Designing a minibinder for a Pseudomonas DUF600 protein

How does a small protein grip a surface that mixes backbone hydrogen-bonding groups, aromatic rings and charges of both signs? Polar groups need partners to replace the water they lose, while the rings offer greasy surfaces to cover. This is the problem that a DUF600 domain-containing protein from Pseudomonas poses for a 91-residue minibinder.

Target sequence: MQENLPPQEQVYTLIGQFLIDTVPDDFIEAWIKTEMIEDVWSISIFYKKPQGSYGYINKNIEELEEHFQTLRRIYKKDTNSPWTTATFHLSKDLKMSLDLGYEDISDFGLSSERRETWIKHNLGETPQIDWY

Starting binder: MTLEELYEELIELIEDFLEAGDEGFDEKLEEINEKIEEVMEKREEDNSSRPPVDLIDPSLSKEEIREKAETIASVLKAVLKDPVPTYIRVR

Computed backbone of the complex, before any changes:
């Protein structure tokens, strides 16, 4: 084994620090939604605003790609069955958590339906999201 | 020409490429990669949140090249139908 991988906790810290540096200072809590297979990945940031609506960030986040790829390699090495979805959550008291999934994400025509399901589970039934 | 129109042209080139089998393989792949460069230039000019598209490595096997092209077209078709601008990358 010639690949050196950092400790998993170090990768969580890098992801959390990036998220803190990226969302507005007054955020309440934040999420990173990731879907990832060998050749295709999708990453989105959602954050809760003090007013109760949600912000959305999908630009200038290429650094997250590196971190989640590293994390996925760690899991692939350890379990021989890498995750395909990840939700990284940063709570208002800056606690980090990671939820992983293994569903088939290869049908890209269903990506908007998967996002709506994710939104309902994580943000609520009808959240107000400022997409632009 | 809009970025979305360039995506549509790229999808058409890929579909032609996949239908042609081995006929004109190298020339059609070069056309695809030239269109990808146009897409990336326009994306940069627009400072767009639309997906980047990586060039297809011509040193890959023909099967691998076809698979990457098919994946690019499939992703771009999905992106064009989605009302939400998403960050998706194909490598």
């Amino acid at each position: 084994m010639q690949e050196n991988l950092p400790p998993q906790e170090q990768v969580y810290t890098l992801i959390g620090q990036f998220l803190i540096d990226t969302v507005p200072d007054d955020f309440i809590e934040a999420w990173i939604k990731t879907e990832m297979i060998e050749d295709v990945w999708s990453i989105s940031i959602f954050y809760k605003k003090p007013q109760g609506s949600y912000g959305y960030i999908n630009k200038n986040i290429e650094e997250l790609e590196e971190h989640f790829q590293t994390l996925r390699r760690i899991y692939k090495k350890d379990t021989n069955s890498p995750w395909t979805t990840a939700t990284f959550h940063l709570s208002k008291d800056l606690k980090m958590s990671l939820d992983l999934g293994y569903e088939d994400i290869s049908d890209f025509g269903l990506s908007s339906e998967r996002r709506e399901t994710w939104i309902k589970h994580n943000l609520g039934e009808t959240p107000q999201i400022d997409w632009y | 020409m809009t970025l979305e129109e360039l995506y549509e042209e790229l999808i058409e080139l890929i579909e032609d490429f996949l239908e042609a089998g081995d006929e004109g393989f190298d020339e059609k792949l070069e056309e695809i990669n030239e269109k990808i460069e146009e897409v990336m230039e326009k994306r940069e000019e627009d400072n767009s949140s639309r997906p980047p598209v990586d060039l297809i490595d011509p040193s890959l096997s023909k099967e691998e090249i076809r698979e990457k092209a098919e994946t690019i077209a499939s992703v771009l078709k999905a992106v064009l139908k989605d009302p939400v601008p998403t960050y998706i990358r194909v490598r």

Nothing here is measured in a lab: both the structures and the outcomes are computed. Every mutation is in the binder, and each mutant is compared with the parent sequence, the best design so far.

1. Binder V75, in helix 3, rests against target V40 and F108, while loop residue V84 meets target Y56, R115 and W131. Is the V75Y/V84L mutant predicted to be affinity-enhancing, affinity-reducing or neutral? Affinity-reducing, so the parent sequence stays. No reliable bound arrangement emerges. The larger side chains may not fit, but there are no contacts to confirm this.

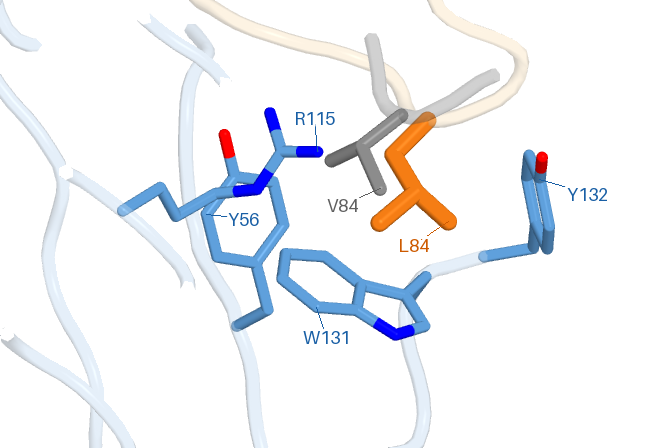
V84L beside target Y56, R115, W131 and Y132, with the old side chain gray, the new one orange and target residues blue. The close-ups each come from a single predicted structure, whose polar contacts are dashed; some don't hold up in repeat predictions, and the text doesn't count them.

2. In the binder's strand, R89 pairs its backbone with target W41, lies against that residue and forms a salt bridge with target E65. Is R89F, with V84D at the loop contact, likely to make the binder stickier? No, likely less sticky. D84 gains a salt bridge to target R115 but leaves both aromatic rings, and F89 only grazes the target. Backbone pairing is lost at binder positions 87 and 89, suggesting a loosened strand.

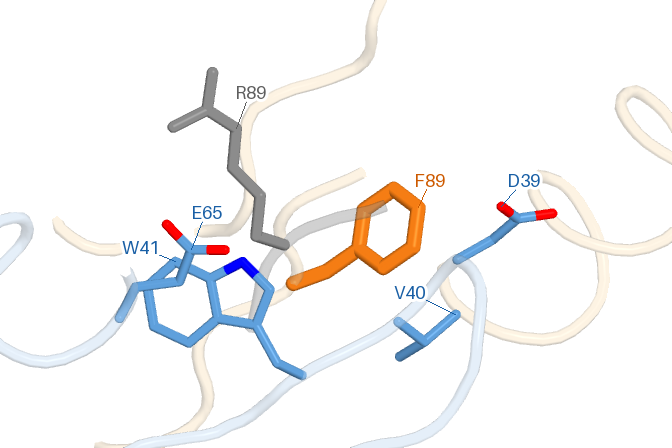
R89F with target D39, V40, W41 and E65.

3. Binder P51 sits in a loop with no lasting target contact, while R89 engages target W41 and E65. Do P51A and R89V together favour or disfavour binding? They favour predicted binding, and both enter the parent sequence. V89 keeps the backbone bond but gives up the salt bridge, and A51 still has no steady partner. The contacts do not explain the gain, though valine's preference for strands or a freer loop might contribute.

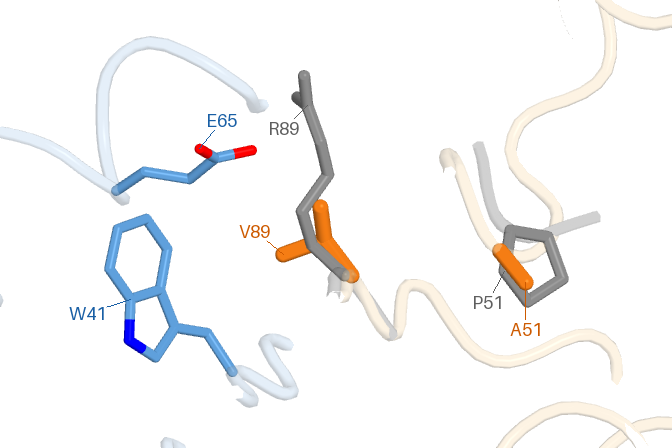
R89V and P51A, shown with target W41 and E65.

4. Binder P52 also lacks a lasting contact, whereas V84 nestles among target Y56, R115 and W131. Do P52A and V84I weaken the interaction? No, the modelled interaction tightens, and both are carried forward. I84 touches the same residues, and its extra carbon plausibly fills the space better, although an indirect effect of A52 cannot be excluded.

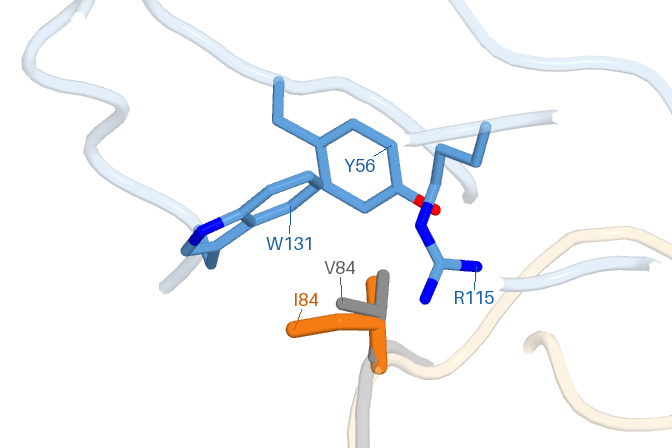
V84I among target Y56, R115 and W131.

5. Binder I84 now occupies that aromatic patch, and terminal R91 has a backbone bond to target D39, contact with W41 and a salt bridge to E65. Should I84K with R91E enhance affinity, reduce it or leave it alone? The prediction is reduced affinity. K84 loses target Y56, and E91 keeps its backbone bond but brings a negative charge near target E65. Poorer packing and repulsion may both count.

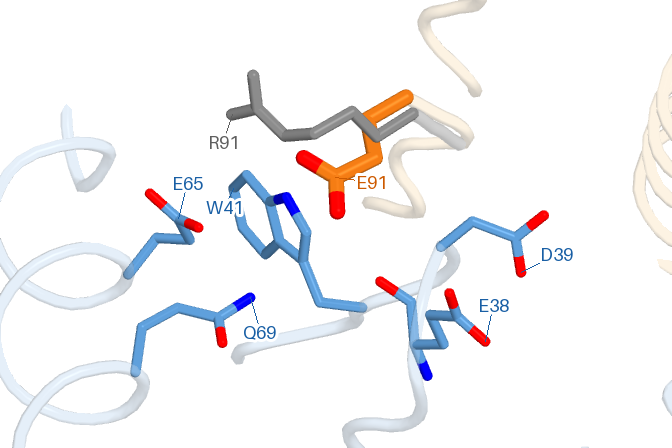
R91E with target E38, D39, W41, E65 and Q69.

6. Binder V89 pairs with and leans on target W41, while I84 covers the aromatic patch. Are I84D and V89K likely to make the binder stickier? No, likely far less sticky. K89 forms a salt bridge with target E65, but D84 loses its packing and lies near target E116, and binder D82 loses its bridge to target R115. The misplaced acid probably outweighs the new charge pair.

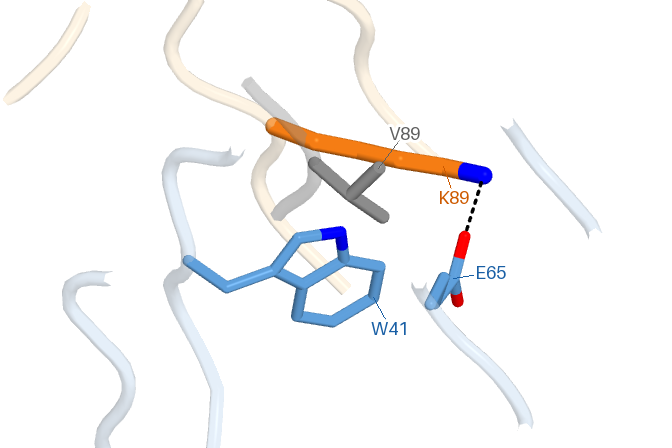
V89K beside target W41 and E65.

7. In the binder's loops, S49 touches target N58 and K59, hydrogen-bonding to the former, and D82 forms a salt bridge with target R115. Does S49N plus D82R favour or disfavour binding? It strongly disfavours predicted binding. N49 preserves the serine's contacts, whereas R82 loses the bridge and merely brushes target S111 and S112. Placing a positive charge near R115 is the likelier cause, though it is not tested alone.

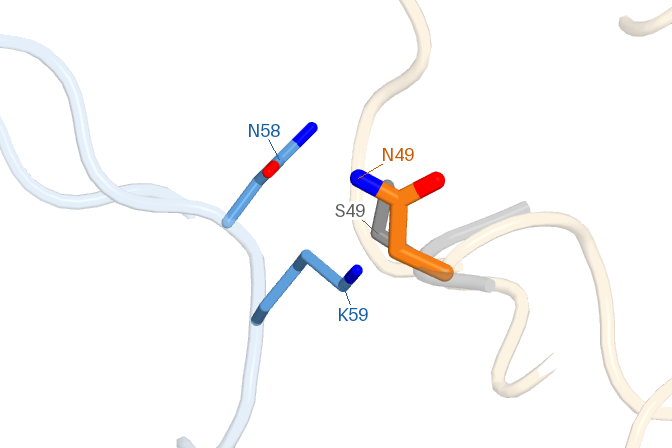
S49N beside target N58 and K59.

8. Binder loop residue K81 has no steady partner, and V89 lies against target W41. Do K81L and V89N weaken the interaction? Yes, the computed interaction weakens. L81 finds no partner either. N89 keeps the backbone pairing and trades its packing for a hydrogen bond to target E65. Asparagine's lower strand preference, or an exposed leucine, could be responsible.

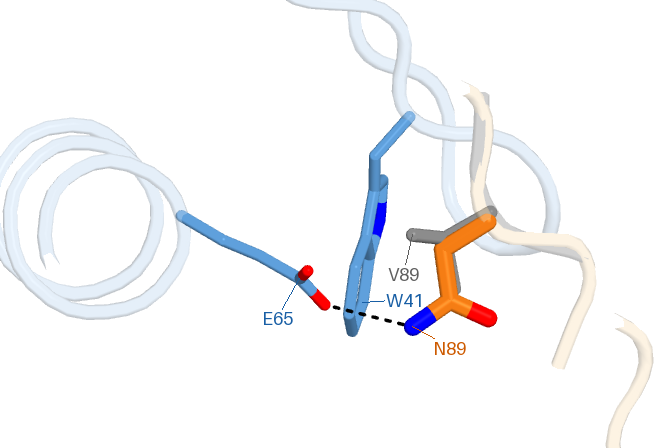
V89N with target W41 and E65.

9. Binder T71, in helix 3, skims target V40 and F108, D82 pairs with target R115, and I84 fills the aromatic patch. How would you class T71N, D82T and I84V together: enhancing, reducing or neutral? They sharply reduce predicted affinity. N71 settles against target V40, but T82 loses the salt bridge and V84 retains only target W131. Changing both loop residues may undermine their shared hold around R115.

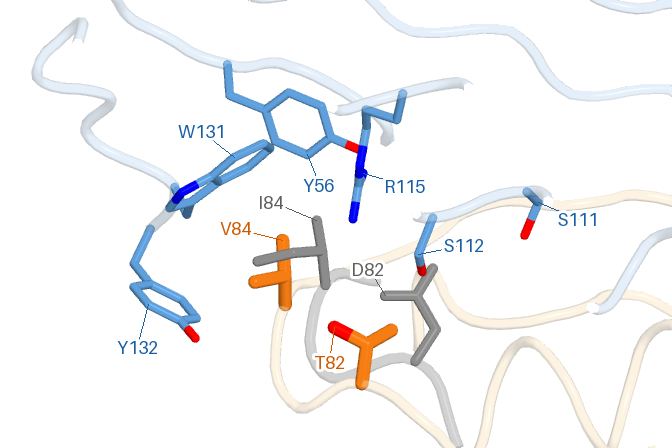
I84V and D82T with target Y56, S111, S112, R115, W131 and Y132.

10. Binder A78, in helix 3, touches target F108, and V89 touches target W41. Are A78V and V89T likely to give a stickier binder? No, likely a less sticky one. Both contacts persist, and T89 even adds a hydrogen bond to target E65, so the contacts leave the loss unexplained. One possibility is that valine suits the helix less well than alanine.

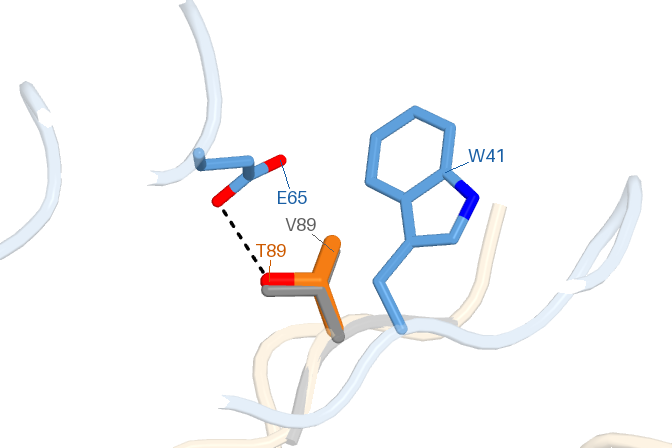
V89T beside target W41 and E65.

11. Binder S49 hydrogen-bonds to target N58, T71 lies at the fringe of target V40 and F108, and I84 sits in the aromatic patch. Do S49P, T71K and I84D favour or disfavour binding? They heavily disfavour modelled binding. K71 gains packing and a salt bridge to target D39, but P49 loses the hydrogen bond, and D84 leaves target Y56 and approaches E116. An acid at binder position 84 is again a suspect.

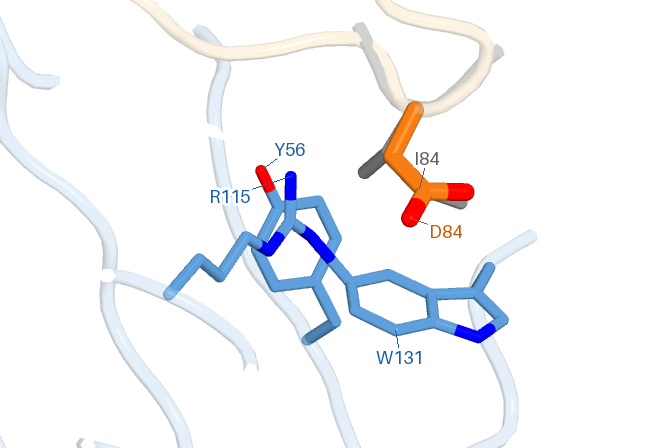
I84D among target Y56, R115 and W131.

12. Binder Y87 pairs with the target's I43 backbone, spreads over its I43, N58, I61 and E62, and hydrogen-bonds to its E65. Next along the strand, I88 rests on target S42. Do Y87V and I88S weaken the interaction? Yes, they are predicted to weaken it. V87 keeps the backbone pairing but no longer reaches target E62 or E65, and S88 makes scant contact. The smaller side chains probably cover too little surface.

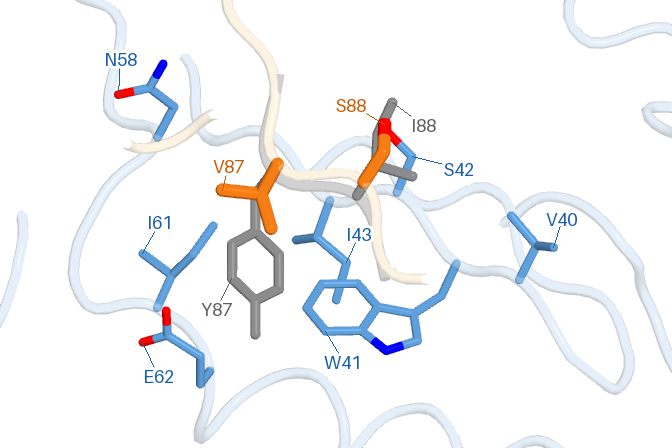
Y87V and I88S with target W41, S42, I43, N58, I61 and E62.

13. Binder A51 has no steady contact, D82 bridges to target R115, and V89 lies on target W41. Is the A51P/D82Q/V89R mutant expected to enhance affinity, reduce it or be neutral? It enhances predicted affinity and becomes the parent sequence. Q82 exchanges the bridge for a hydrogen bond to target S111, R89 regains its bridge to target E65, and I84 adds a backbone hydrogen bond to target R115. These bonds may repay the loss. Since the other mutations undo an earlier gain, D82Q is a plausible contributor, but it is not isolated.

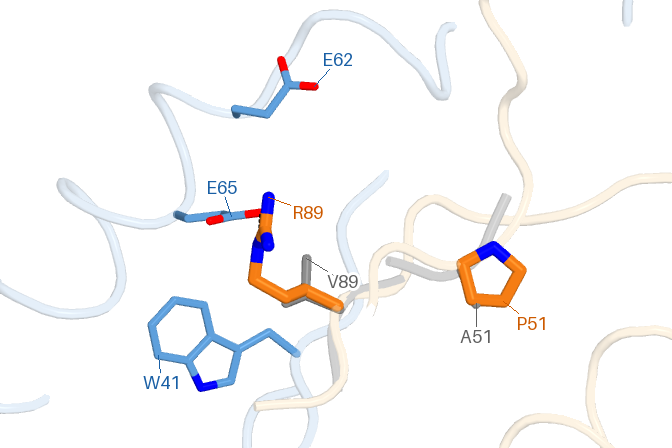
V89R and A51P, shown with target W41, E62 and E65.

14. Binder V75 covers target V40 and F108, I84 holds the aromatic patch, and R89 engages target W41 and E65. Are V75K, I84V and R89P likely to increase stickiness? No, the binder is likely much less sticky. It adopts a different placement, with K75 bridging to target E113, V84 disengaged and P89 hardly in contact. Proline cannot donate a backbone hydrogen bond and lysine suits a greasy surface poorly, so either could drive the shift.

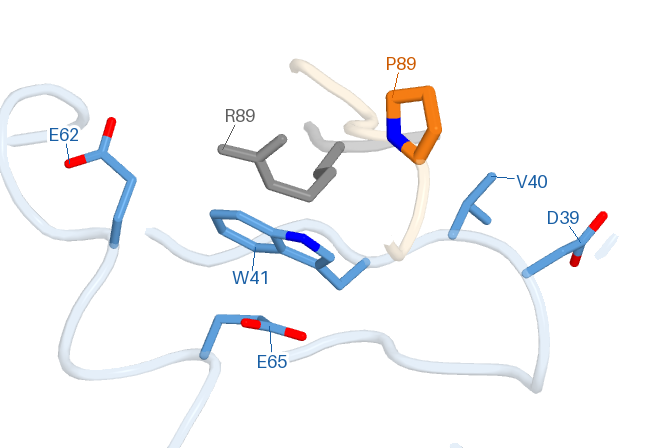
R89P with target D39, V40, W41, E62 and E65.

15. Next to binder I84 in the aromatic patch, P85 makes backbone hydrogen bonds with target Y56 and N58. Does I84D with P85S favour or disfavour binding? It greatly disfavours computed binding. S85 keeps those bonds, but D84 retains only a glancing contact with target R115. Lost hydrophobic packing is the likely reason, perhaps compounded by a floppier loop.

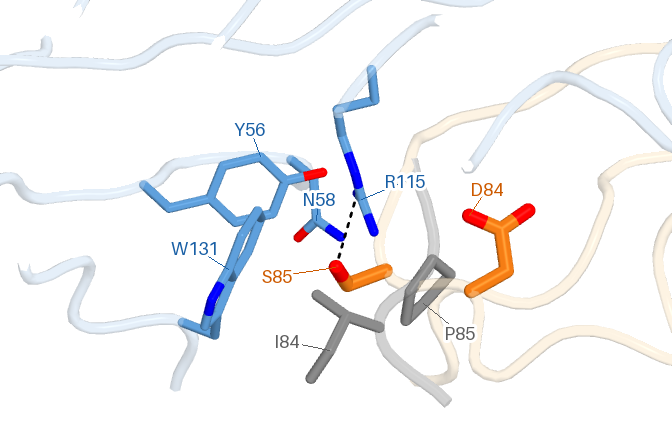
I84D and P85S with target Y56, N58, R115 and W131.

16. Binder S49 sits against target N58 and K59, and T86 hydrogen-bonds to target S42 and the I43 backbone. Do S49Y and T86W weaken the interaction? Yes, the predicted interaction is far weaker. No dependable complex results, so it is only an inference that large rings crowd places suited to small polar side chains.

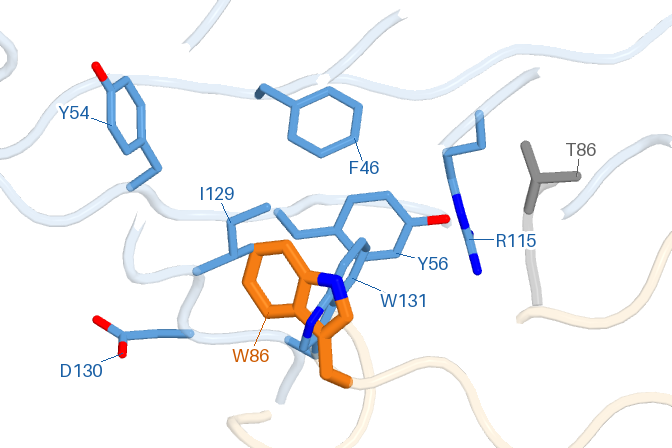
T86W laid onto the parent sequence's pose, with target F46, Y54, Y56, R115 and W131.

The best design overall is mutant 13, whose predicted binding is far better than that of the starting binder. Positions 51 and 89 have reverted, leaving P52A, D82Q and V84I as the net mutations.

Final binder: MTLEELYEELIELIEDFLEAGDEGFDEKLEEINEKIEEVMEKREEDNSSRPAVDLIDPSLSKEEIREKAETIASVLKAVLKQPIPTYIRVR

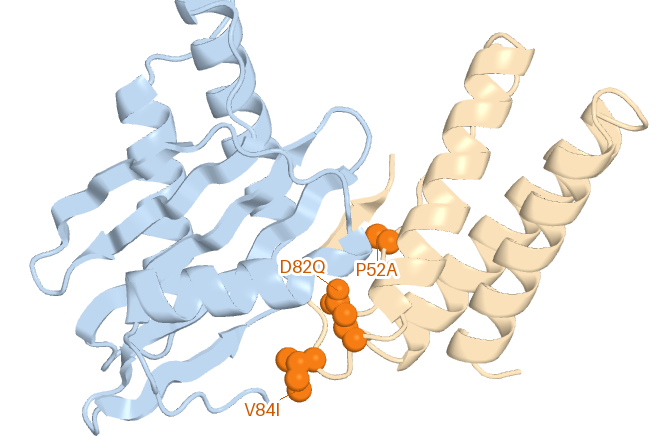
The final complex, with the target pale blue, the binder pale orange and side chains that differ from the start as orange spheres.

What does this target want? The predictions favour a binder whose residues 87, 89 and 91 pair backbone to backbone with target I43, W41 and D39. Along this stretch they favour small, polar T86, bulky Y87 and I88, and arginine at 89 and 91 near the target's acids, with valine also workable at 89. In the preceding loop, they favour isoleucine at 84 against target Y56, R115 and W131, and glutamine or aspartate at 82. Compact V75 and A78 cover target F108, while S49 bonds to target N58.

The predictions argue against charge at binder positions 75 and 84, arginine at 82, an acid at 91, proline or phenylalanine at 89, and large rings at 49, 75 or 86. Because every mutant combines mutations, these preferences remain inferences. The most consistent is to keep position 84 hydrophobic, since every mutant with a charge there is predicted to bind less well.